# Nanobody variants against a bacterial HicB-like antitoxin

The target is a bacterial protein containing the HicB-like antitoxin domain of a toxin-antitoxin system.

Target sequence: MLLNAVIEKDEFGYFACVPALQGCVSQGNSYEEALENIKEAIGLYLESLGAEELAHLANKNAVIVPIEVALNA

Starting nanobody (VHH), numbered sequentially rather than by an antibody scheme: QVQLVESGGGLVQAGGSLRLSCAASGFTFDRGLMGWYRQAPGKQRELVAAIRSSGIPYYADFVEGRFTISRGNAKNTVYLQMNSLSVEDTAVYYCATLGGLKRPGGSNYWGQGTQVTVSS

This is the structural model for those sequences.
């Protein structure tokens, strides 16, 4: 099963969340650290789910699509 | 040594309010993601709210605008203001660091928890 993570950089580091998993968040001081930590958070989150919840999650089809937009000055 | 100490729990009637506090030490508080989790009897521990060092909050859907997380970086403290409490909010509430710190069972450090009991 594949899940999408969203990682945002700000002036304090990197915030990570998983849109399909409500409450699955983490952070890191680098992109690589945030990625490692969100992978760990996903594992723990999924351990807390029952078989019915996992089956429901696996049946959702979600994509994240980058959209280029033009911003006029 | 990372330490997280929760306080402010107790018994409250439905519709009431409580304010939880979490005193943190032993790490760089102003750069960490902090959060509140809860665990009711027979249920899994779940995130209630998290707050970035910038002050930007994240709330679980079930909060529905009733709780407010905040942080006082000068006091190394995270707060959870809980309003409009219902019986379903009865749980042990834990303060946690989220990510960036290595520990068995995840990258989080946890407090000992504070009991919140909402009576009808």
């Amino acid at each position: 099963m594949l899940l999408n993570a969203v990682i945002e950089k700000d002036e304090f580091g990197y915030f990570a969340c998983v849109p399909a998993l409500q409450g699955c968040v983490s952070q890191g001081n680098s992109y690589e650290e945030a990625l490692e930590n969100i992978k760990e958070a996903i594992g723990l989150y999924l351990e807390s789910l029952g078989a019915e919840e996992l089956a429901h999650l696996a049946n959702k089809n979600a994509v994240i699509v980058p959209i280029e937009v033009a911003l006029n000055a | 040594q990372v330490q997280l100490v929760e306080s402010g729990g107790g018994l409250v009637q439905a519709g009431g309010s409580l304010r939880l506090s979490c005193a943190a030490s032993g790490f760089t508080f102003d750069r960490g993601l902090m959060g509140w989790y809860r665990q009711a009897p027979g249920k899994q521990r779940e995130l209630v709210a998290a707050i970035r060092s910038s002050g930007i909050p994240y709330y679980a859907d079930f909060v529905e605008g009733r709780f407010t997380i905040s942080r006082g970086n000068a006091k190394n403290t995270v707060y959870l203001q809980m309003n409009s409490l219902s019986v379903e909010d009865t749980a042990v509430y834990y303060c946690a660091t989220l990510g960036g710190l290595k520990r068995p069972g995840g990258s989080n450090y946890w407090g000992q928890g504070t009991q919140v009991t909402v009576s009808s």

All structures and binding outcomes here are computational predictions, and none has been measured.

Trial 1. The binder receives R52M in CDR2, which removes a positive charge, and L98N in CDR3, which makes a hydrophobic position polar. The starting design has no reliable placement on the target, so neither old residue can be assigned a partner. The variant is predicted to be a weaker binder than the start. Its placement is also uncertain, and no contacts explain the decline or show which substitution causes it.

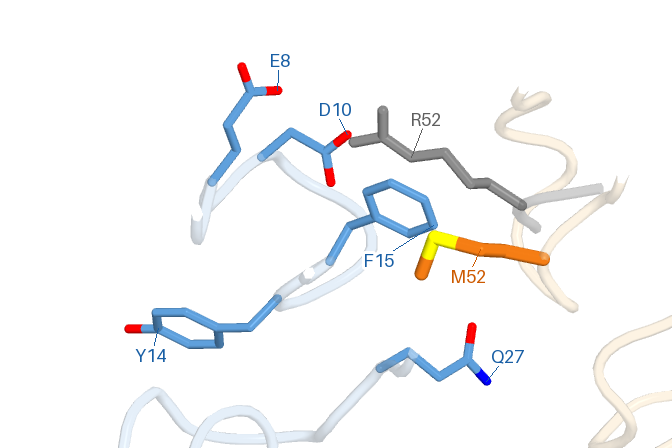
R52M is shown near target E8, D10 and F15, with the old side chain gray, the new one orange and the target's residues blue. The close-ups each come from a single predicted structure, whose polar contacts are dashed; some don't hold up in repeat predictions, and the text doesn't count them.

Trial 2. G99L puts a branched hydrocarbon side chain on a CDR3 glycine whose contacts are unknown. The change is probably neutral for predicted binding. The model still cannot seat the binder with confidence, and the start remains the best design so far.

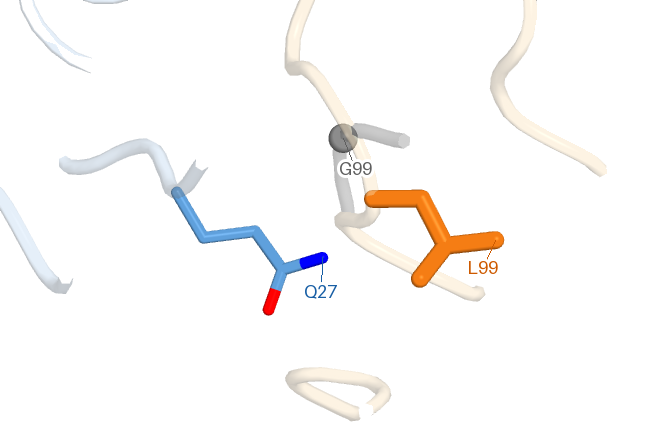
G99L is shown beside target Q27, with the old binder laid onto the new pose.

Trial 3. L33V shortens a CDR1 leucine, also without assignable partners, and moves its branch point next to the backbone. Against the target, the L33V form is expected to perform worse than the start. No dependable contacts emerge, but since both residues are hydrophobic, the reach or shape of leucine may matter here.

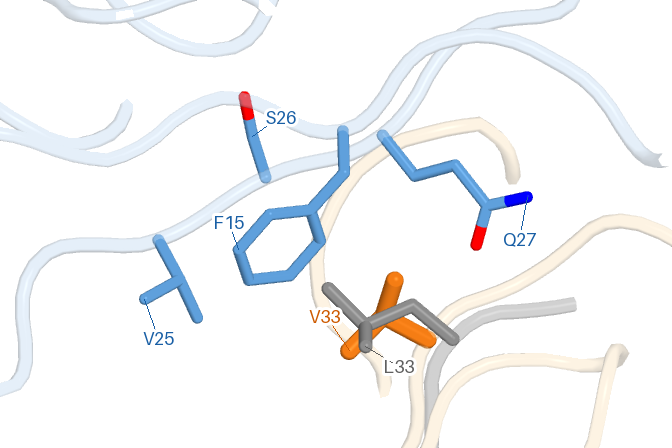
L33V is shown with target F15, V25, S26 and Q27.

Trial 4. G100Q gives a long, neutral amide side chain to another CDR3 glycine with no established contacts. The binder with G100Q matches the start in predicted binding. The new glutamine only grazes target Q27, apparently too lightly to matter, and the substitution is not kept.

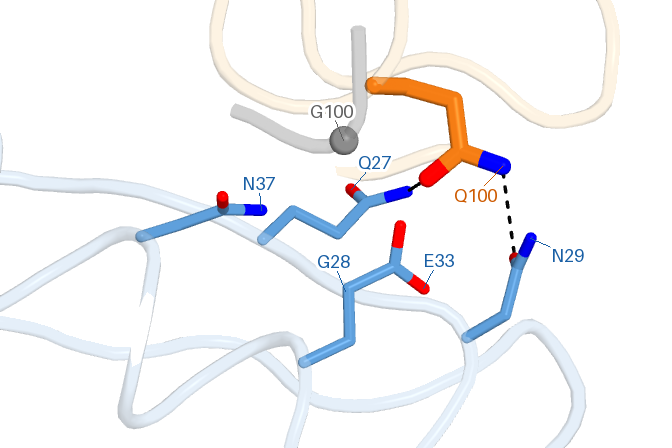
G100Q is shown with target Q27, G28, N29, E33 and N37.

Trial 5. G99L and G100Q are made together, replacing both adjacent glycines in a loop whose position on the target is unresolved. The computed verdict is a binder equivalent to the start. Neither new residue can be placed reliably, and there is no sign that the two cooperate. Both glycines stay.

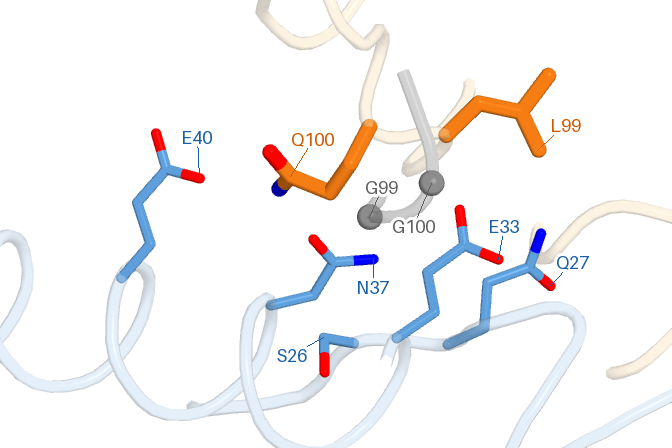
G99L and G100Q are shown with target S26, Q27, E33, N37 and E40.

Trial 6. G32Y adds an aromatic ring to CDR1, and S53P introduces proline into CDR2. Neither old residue has a known partner. This variant is predicted to be a stronger binder than the start and becomes the best design so far. It has a defined placement, with P53 resting against target F12 and Y32 brushing target Q27. Proline offers a nonpolar face that suits a phenyl ring, and both substitutions restrict backbone freedom, which may steady the loops. Their contributions cannot be separated here.

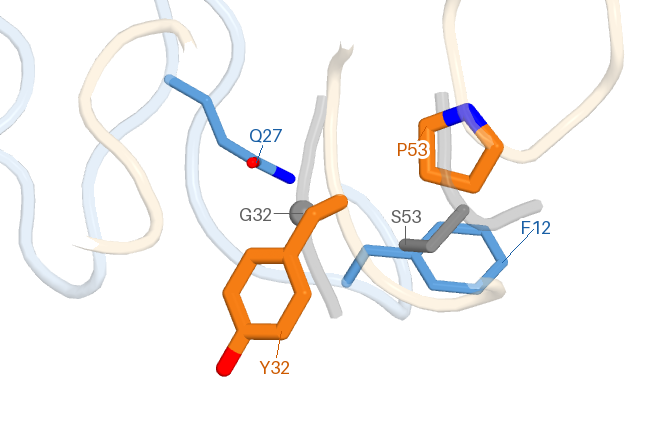
G32Y and S53P are shown with target F12 and Q27.

Trial 7. Y58F removes the hydroxyl from a CDR2 tyrosine that lies against target F15 and V25. K102R replaces a CDR3 lysine that forms a hydrogen bond to target N37 and a salt bridge with target E40. The prediction is a far worse binder than the best design so far. The complex loses its defined arrangement, leaving no new contacts to explain the result, and either substitution could be responsible. Preserving a ring and a charge does not guarantee that a modelled interface survives.

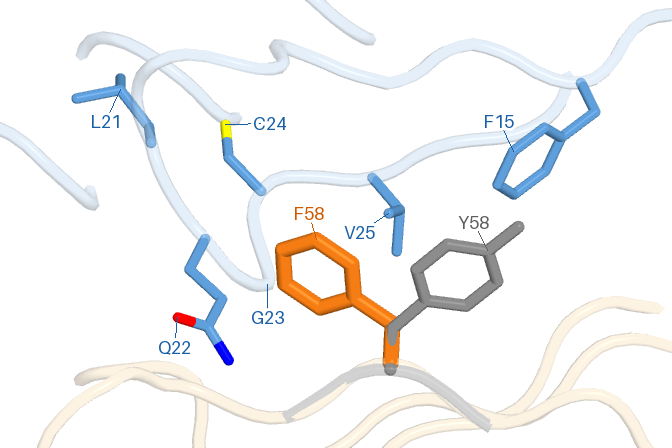
Y58F is shown near target F15, G23 and V25, with the variant laid onto the earlier design's pose.

Trial 8. P53V replaces the proline that meets target F12, while Y58E puts an acidic side chain in place of the ring against target F15 and V25. This form is predicted to perform better than the best design so far, and both substitutions are carried forward. V53 still meets target F12, and E58 retains only the contact with target V25, presumably through its methylene groups. In the binder's framework, L47 now reaches target Y45 and W110 reaches target L44. The pair may let the nanobody settle closer to this helical surface.

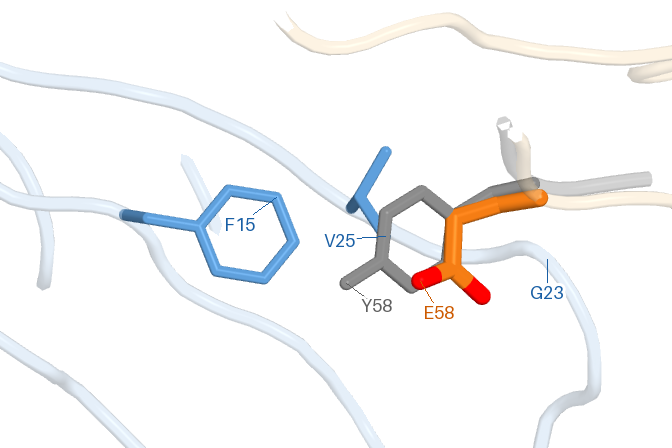
Y58E is shown with target F15, G23 and V25.

Trial 9. E58Y exchanges the glutamate beside target V25 for the original tyrosine, leaving V53 in place. The binder with E58Y is predicted to underperform the best design so far by a wide margin. The tyrosine itself is well engaged, touching target F15, G23 and V25 and hydrogen bonding to the G23 backbone. Binder Q44 and S54 also gain contacts with target S48 and F12, respectively. However, binder R31 loses its packing with target F12, L33 with target V25, and Y37 with target L44. The ring seems to gain its local fit at the expense of the wider interface, and E58 stays.

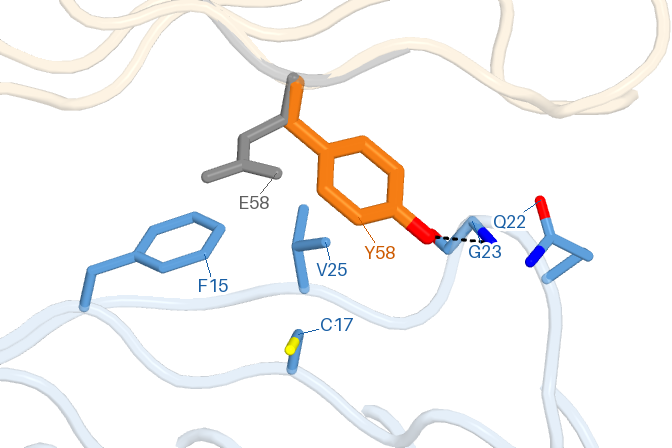
E58Y is shown near target F15, G23 and V25, with the old binder laid onto the new pose.

Trial 10. Y32L swaps the CDR1 ring that skims target Q27 for an aliphatic side chain. The computed verdict is an equivalent binder, so Y32 is retained. Leucine makes the same marginal contact. Binder R31 gains a hydrogen bond to the target E11 backbone, while L47 leaves target Y45 and L98 loses its backbone hydrogen bond to target S26. An aromatic ring appears unnecessary at this lightly engaged position.

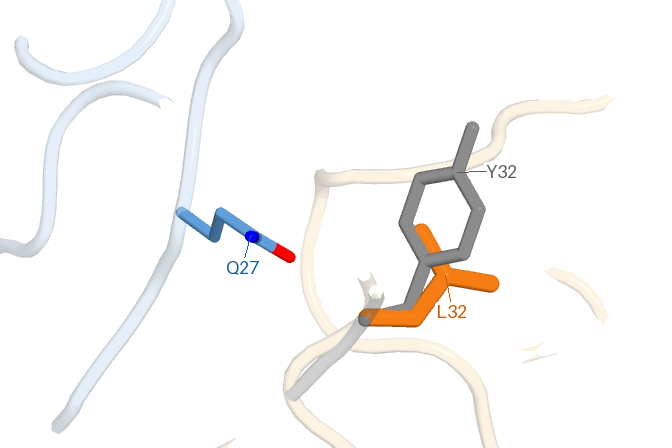
Y32L is shown beside target Q27.

Trial 11. G100L and K102Y put bulky side chains into CDR3. G100 shares a backbone hydrogen bond with target Q27, and K102 has its hydrogen bond to target N37 and its salt bridge with target E40. The variant is predicted to be a much weaker binder than the best design so far. Neither new residue keeps a consistent contact. Binder L98 also loses its backbone hydrogen bonds to target S26 and Q27, and L47 parts from target Y45. The loop probably pulls away from the target strand, although the added bulk and the lost charge cannot be judged separately.

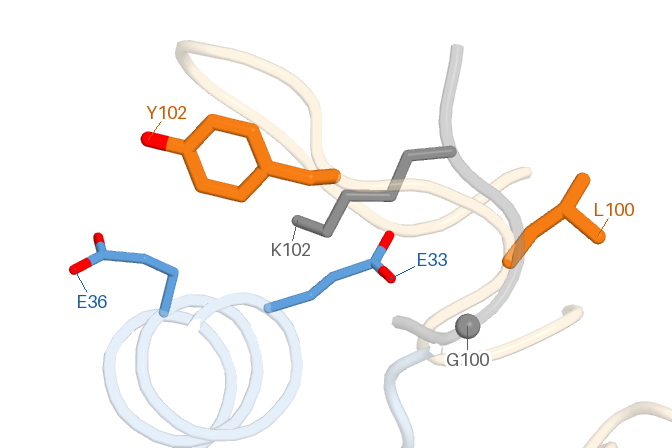
G100L and K102Y are shown near target E33 and E36, with the old binder laid onto the new pose.

Trial 12. V53P returns proline to the position against target F12, and G100N replaces the glycine whose backbone pairs with target Q27. Together they are probably neutral for predicted binding, and the pair is not adopted. P53 keeps the contact with target F12. N100 preserves the backbone pairing, lies along target Q27, G28 and N29, and hydrogen bonds to N29. Binder L98, however, loses its backbone bonds to target S26 and Q27, so gains and losses may cancel.

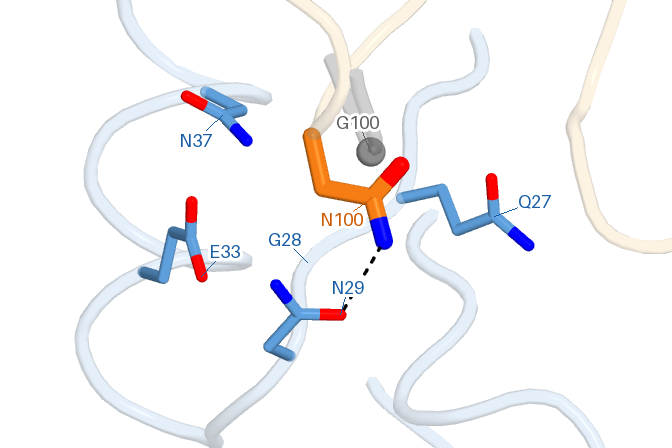
G100N is shown with target Q27, G28, N29, E33 and N37.

Trial 13. V53P is made alone, changing only the valine that touches target F12. The V53P form is expected to perform better than the best design so far, and takes its place. P53 sits against the same phenyl ring, and binder R31 gains a hydrogen bond to the target E11 backbone. Proline's rigidity may help to position the neighbouring CDR1 loop. The comparison also suggests that G100N offsets this benefit in trial 12, and that Y58E supplies the gain in trial 8.

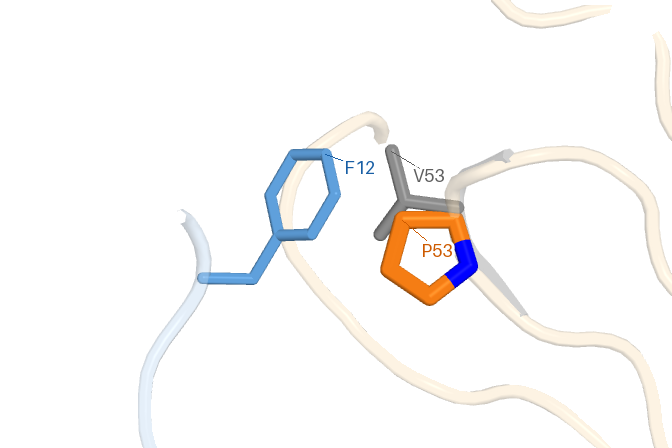
V53P is shown beside target F12.

Trial 14. S54A removes the hydroxyl from a CDR2 serine that has no lasting contact with the target. The binder with S54A matches the best design so far in modelled binding. Alanine finds no partner either, as would be expected of a position outside the main interface, and serine stays.

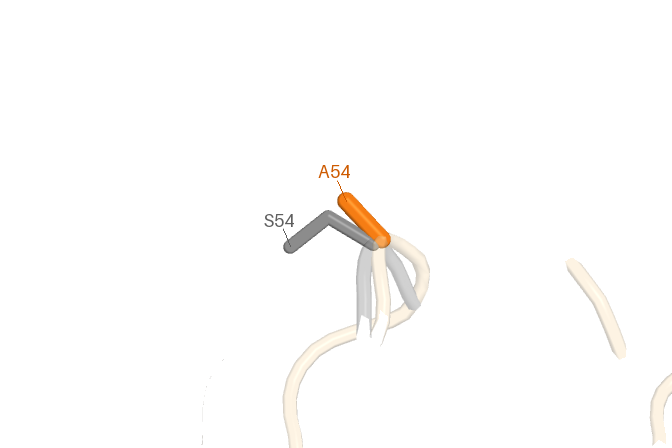
S54A is shown with no target residue close enough to be drawn.

Trial 15. L98Y and G100L enlarge CDR3 residues that engage the target through their backbones. L98 hydrogen bonds to target S26 and Q27, and G100 to target Q27 and N29. The computed verdict is a severely impaired binder. Y98 makes only glancing contact with target Q27 and L44, while L100 lies along target Q27, G28 and N29 without the former hydrogen bonds. Binder L33 loses target F15, and S107 loses its packing with target N37 and its backbone bond to target E40. New links from G99 to target N37 and from K102 to target E40 do not compensate. One or both larger side chains probably keep the loop's backbone from fitting against the strand.

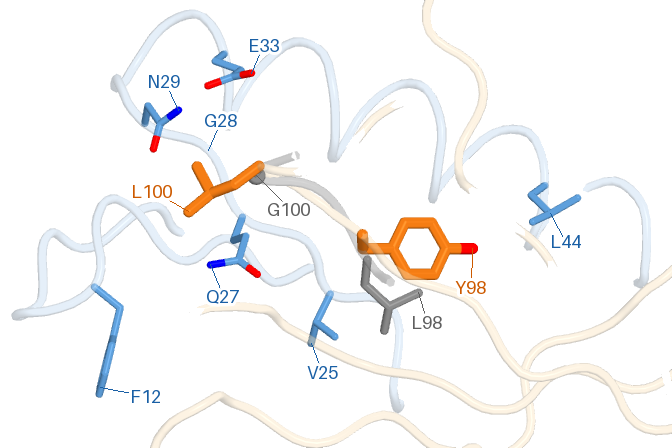
L98Y and G100L are shown with target residues including Q27, G28, N29 and L44.

Trial 16. Y59L alters a CDR2 residue whose backbone hydrogen bonds to target Q22, and L98N alters the leucine whose backbone bonds to target S26 and Q27. The variant is predicted to be a weaker binder than the best design so far. L59 preserves its bond, while N98 keeps target S26 but trades Q27 for the target V25 backbone. Binder D61, G99 and K102 gain contacts with target Q22, N37 and E40, respectively. Against this, G100 loses its bonds to target Q27 and N29, and S107 leaves target N37. Disturbed CDR3 pairing is a plausible cause, though L98N is not isolated here or in trial 1.

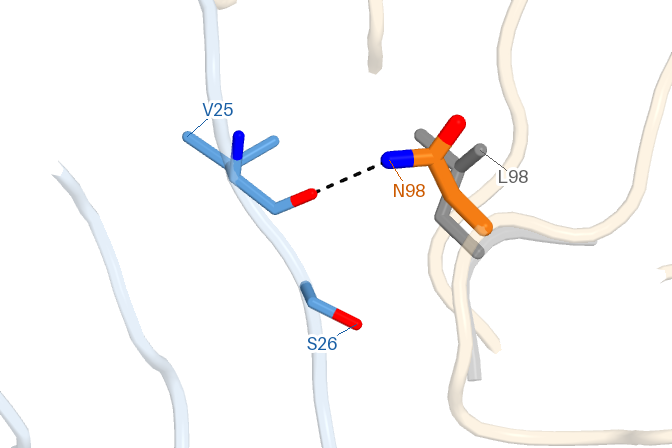
L98N is shown with target V25 and S26.

Trial 17. L33K puts lysine in place of the CDR1 leucine that nestles against target F15, V25, S26 and Q27 and forms a backbone hydrogen bond to Q27. The prediction is a far worse binder, and leucine stays. The variant can no longer be placed reliably on the target. Burying a charge beside phenylalanine and valine is probably costly. Together with the decline for L33V, this suggests that the site favors both the nonpolar character and the shape of leucine.

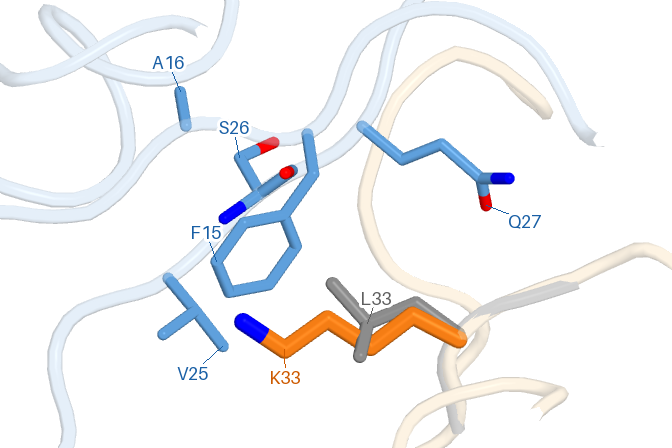
L33K is shown near target F15, V25, S26 and Q27, with the variant laid onto the earlier design's pose.

The best design overall comes from trial 13 and differs from the start by G32Y, S53P and Y58E. It is predicted to bind far better than the start, and its interface is modelled with moderate confidence.

Final sequence: QVQLVESGGGLVQAGGSLRLSCAASGFTFDRYLMGWYRQAPGKQRELVAAIRPSGIPEYADFVEGRFTISRGNAKNTVYLQMNSLSVEDTAVYYCATLGGLKRPGGSNYWGQGTQVTVSS

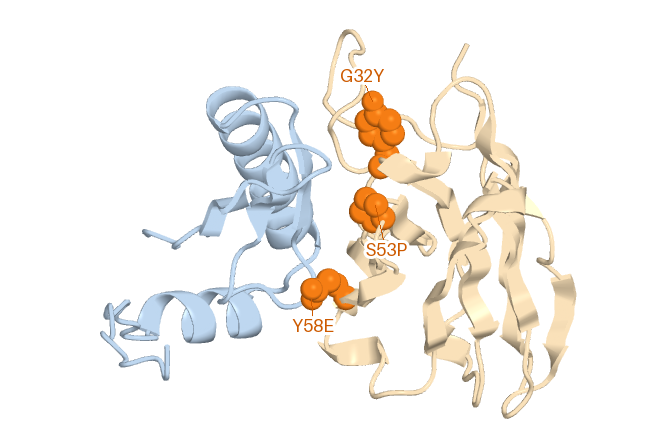
The whole final complex is shown with the target pale blue, the binder pale orange and the side chains that differ from the start as orange spheres.

The predictions favor a binder that covers target F12, F15 and V25 with well-fitted nonpolar surfaces. Leucine is preferred to valine or lysine at binder position 33, and proline to valine at 53. At 58, glutamate is favored over tyrosine even though it touches less of the target. Around this patch, binder R52 forms salt bridges with target E8 and D10, and R31 engages target E11, F12 and Q27. Arginine appears well suited to both places, although neither is tested alone.

The favored CDR3 works largely through its backbone, with L98 and G100 hydrogen bonding to target S26, Q27 and N29. On the target's helical surface, binder S107 meets N37 and E40, while the framework sets Y37 and W110 against target L44, L47 against target Y45, and Q44 against target E47. Binder position 32 accepts tyrosine or leucine, and 54 accepts serine or alanine.

The predictions argue against a charge or a shorter side chain at binder position 33, tyrosine at 58, and changes at 98 and 100 that disturb the backbone pairing. Replacing binder K102 also calls for caution: it has no steady contact in the final model, but both paired substitutions that include it fare far worse. Extra contacts at one residue appear to be worth little when they displace the rest of the interface.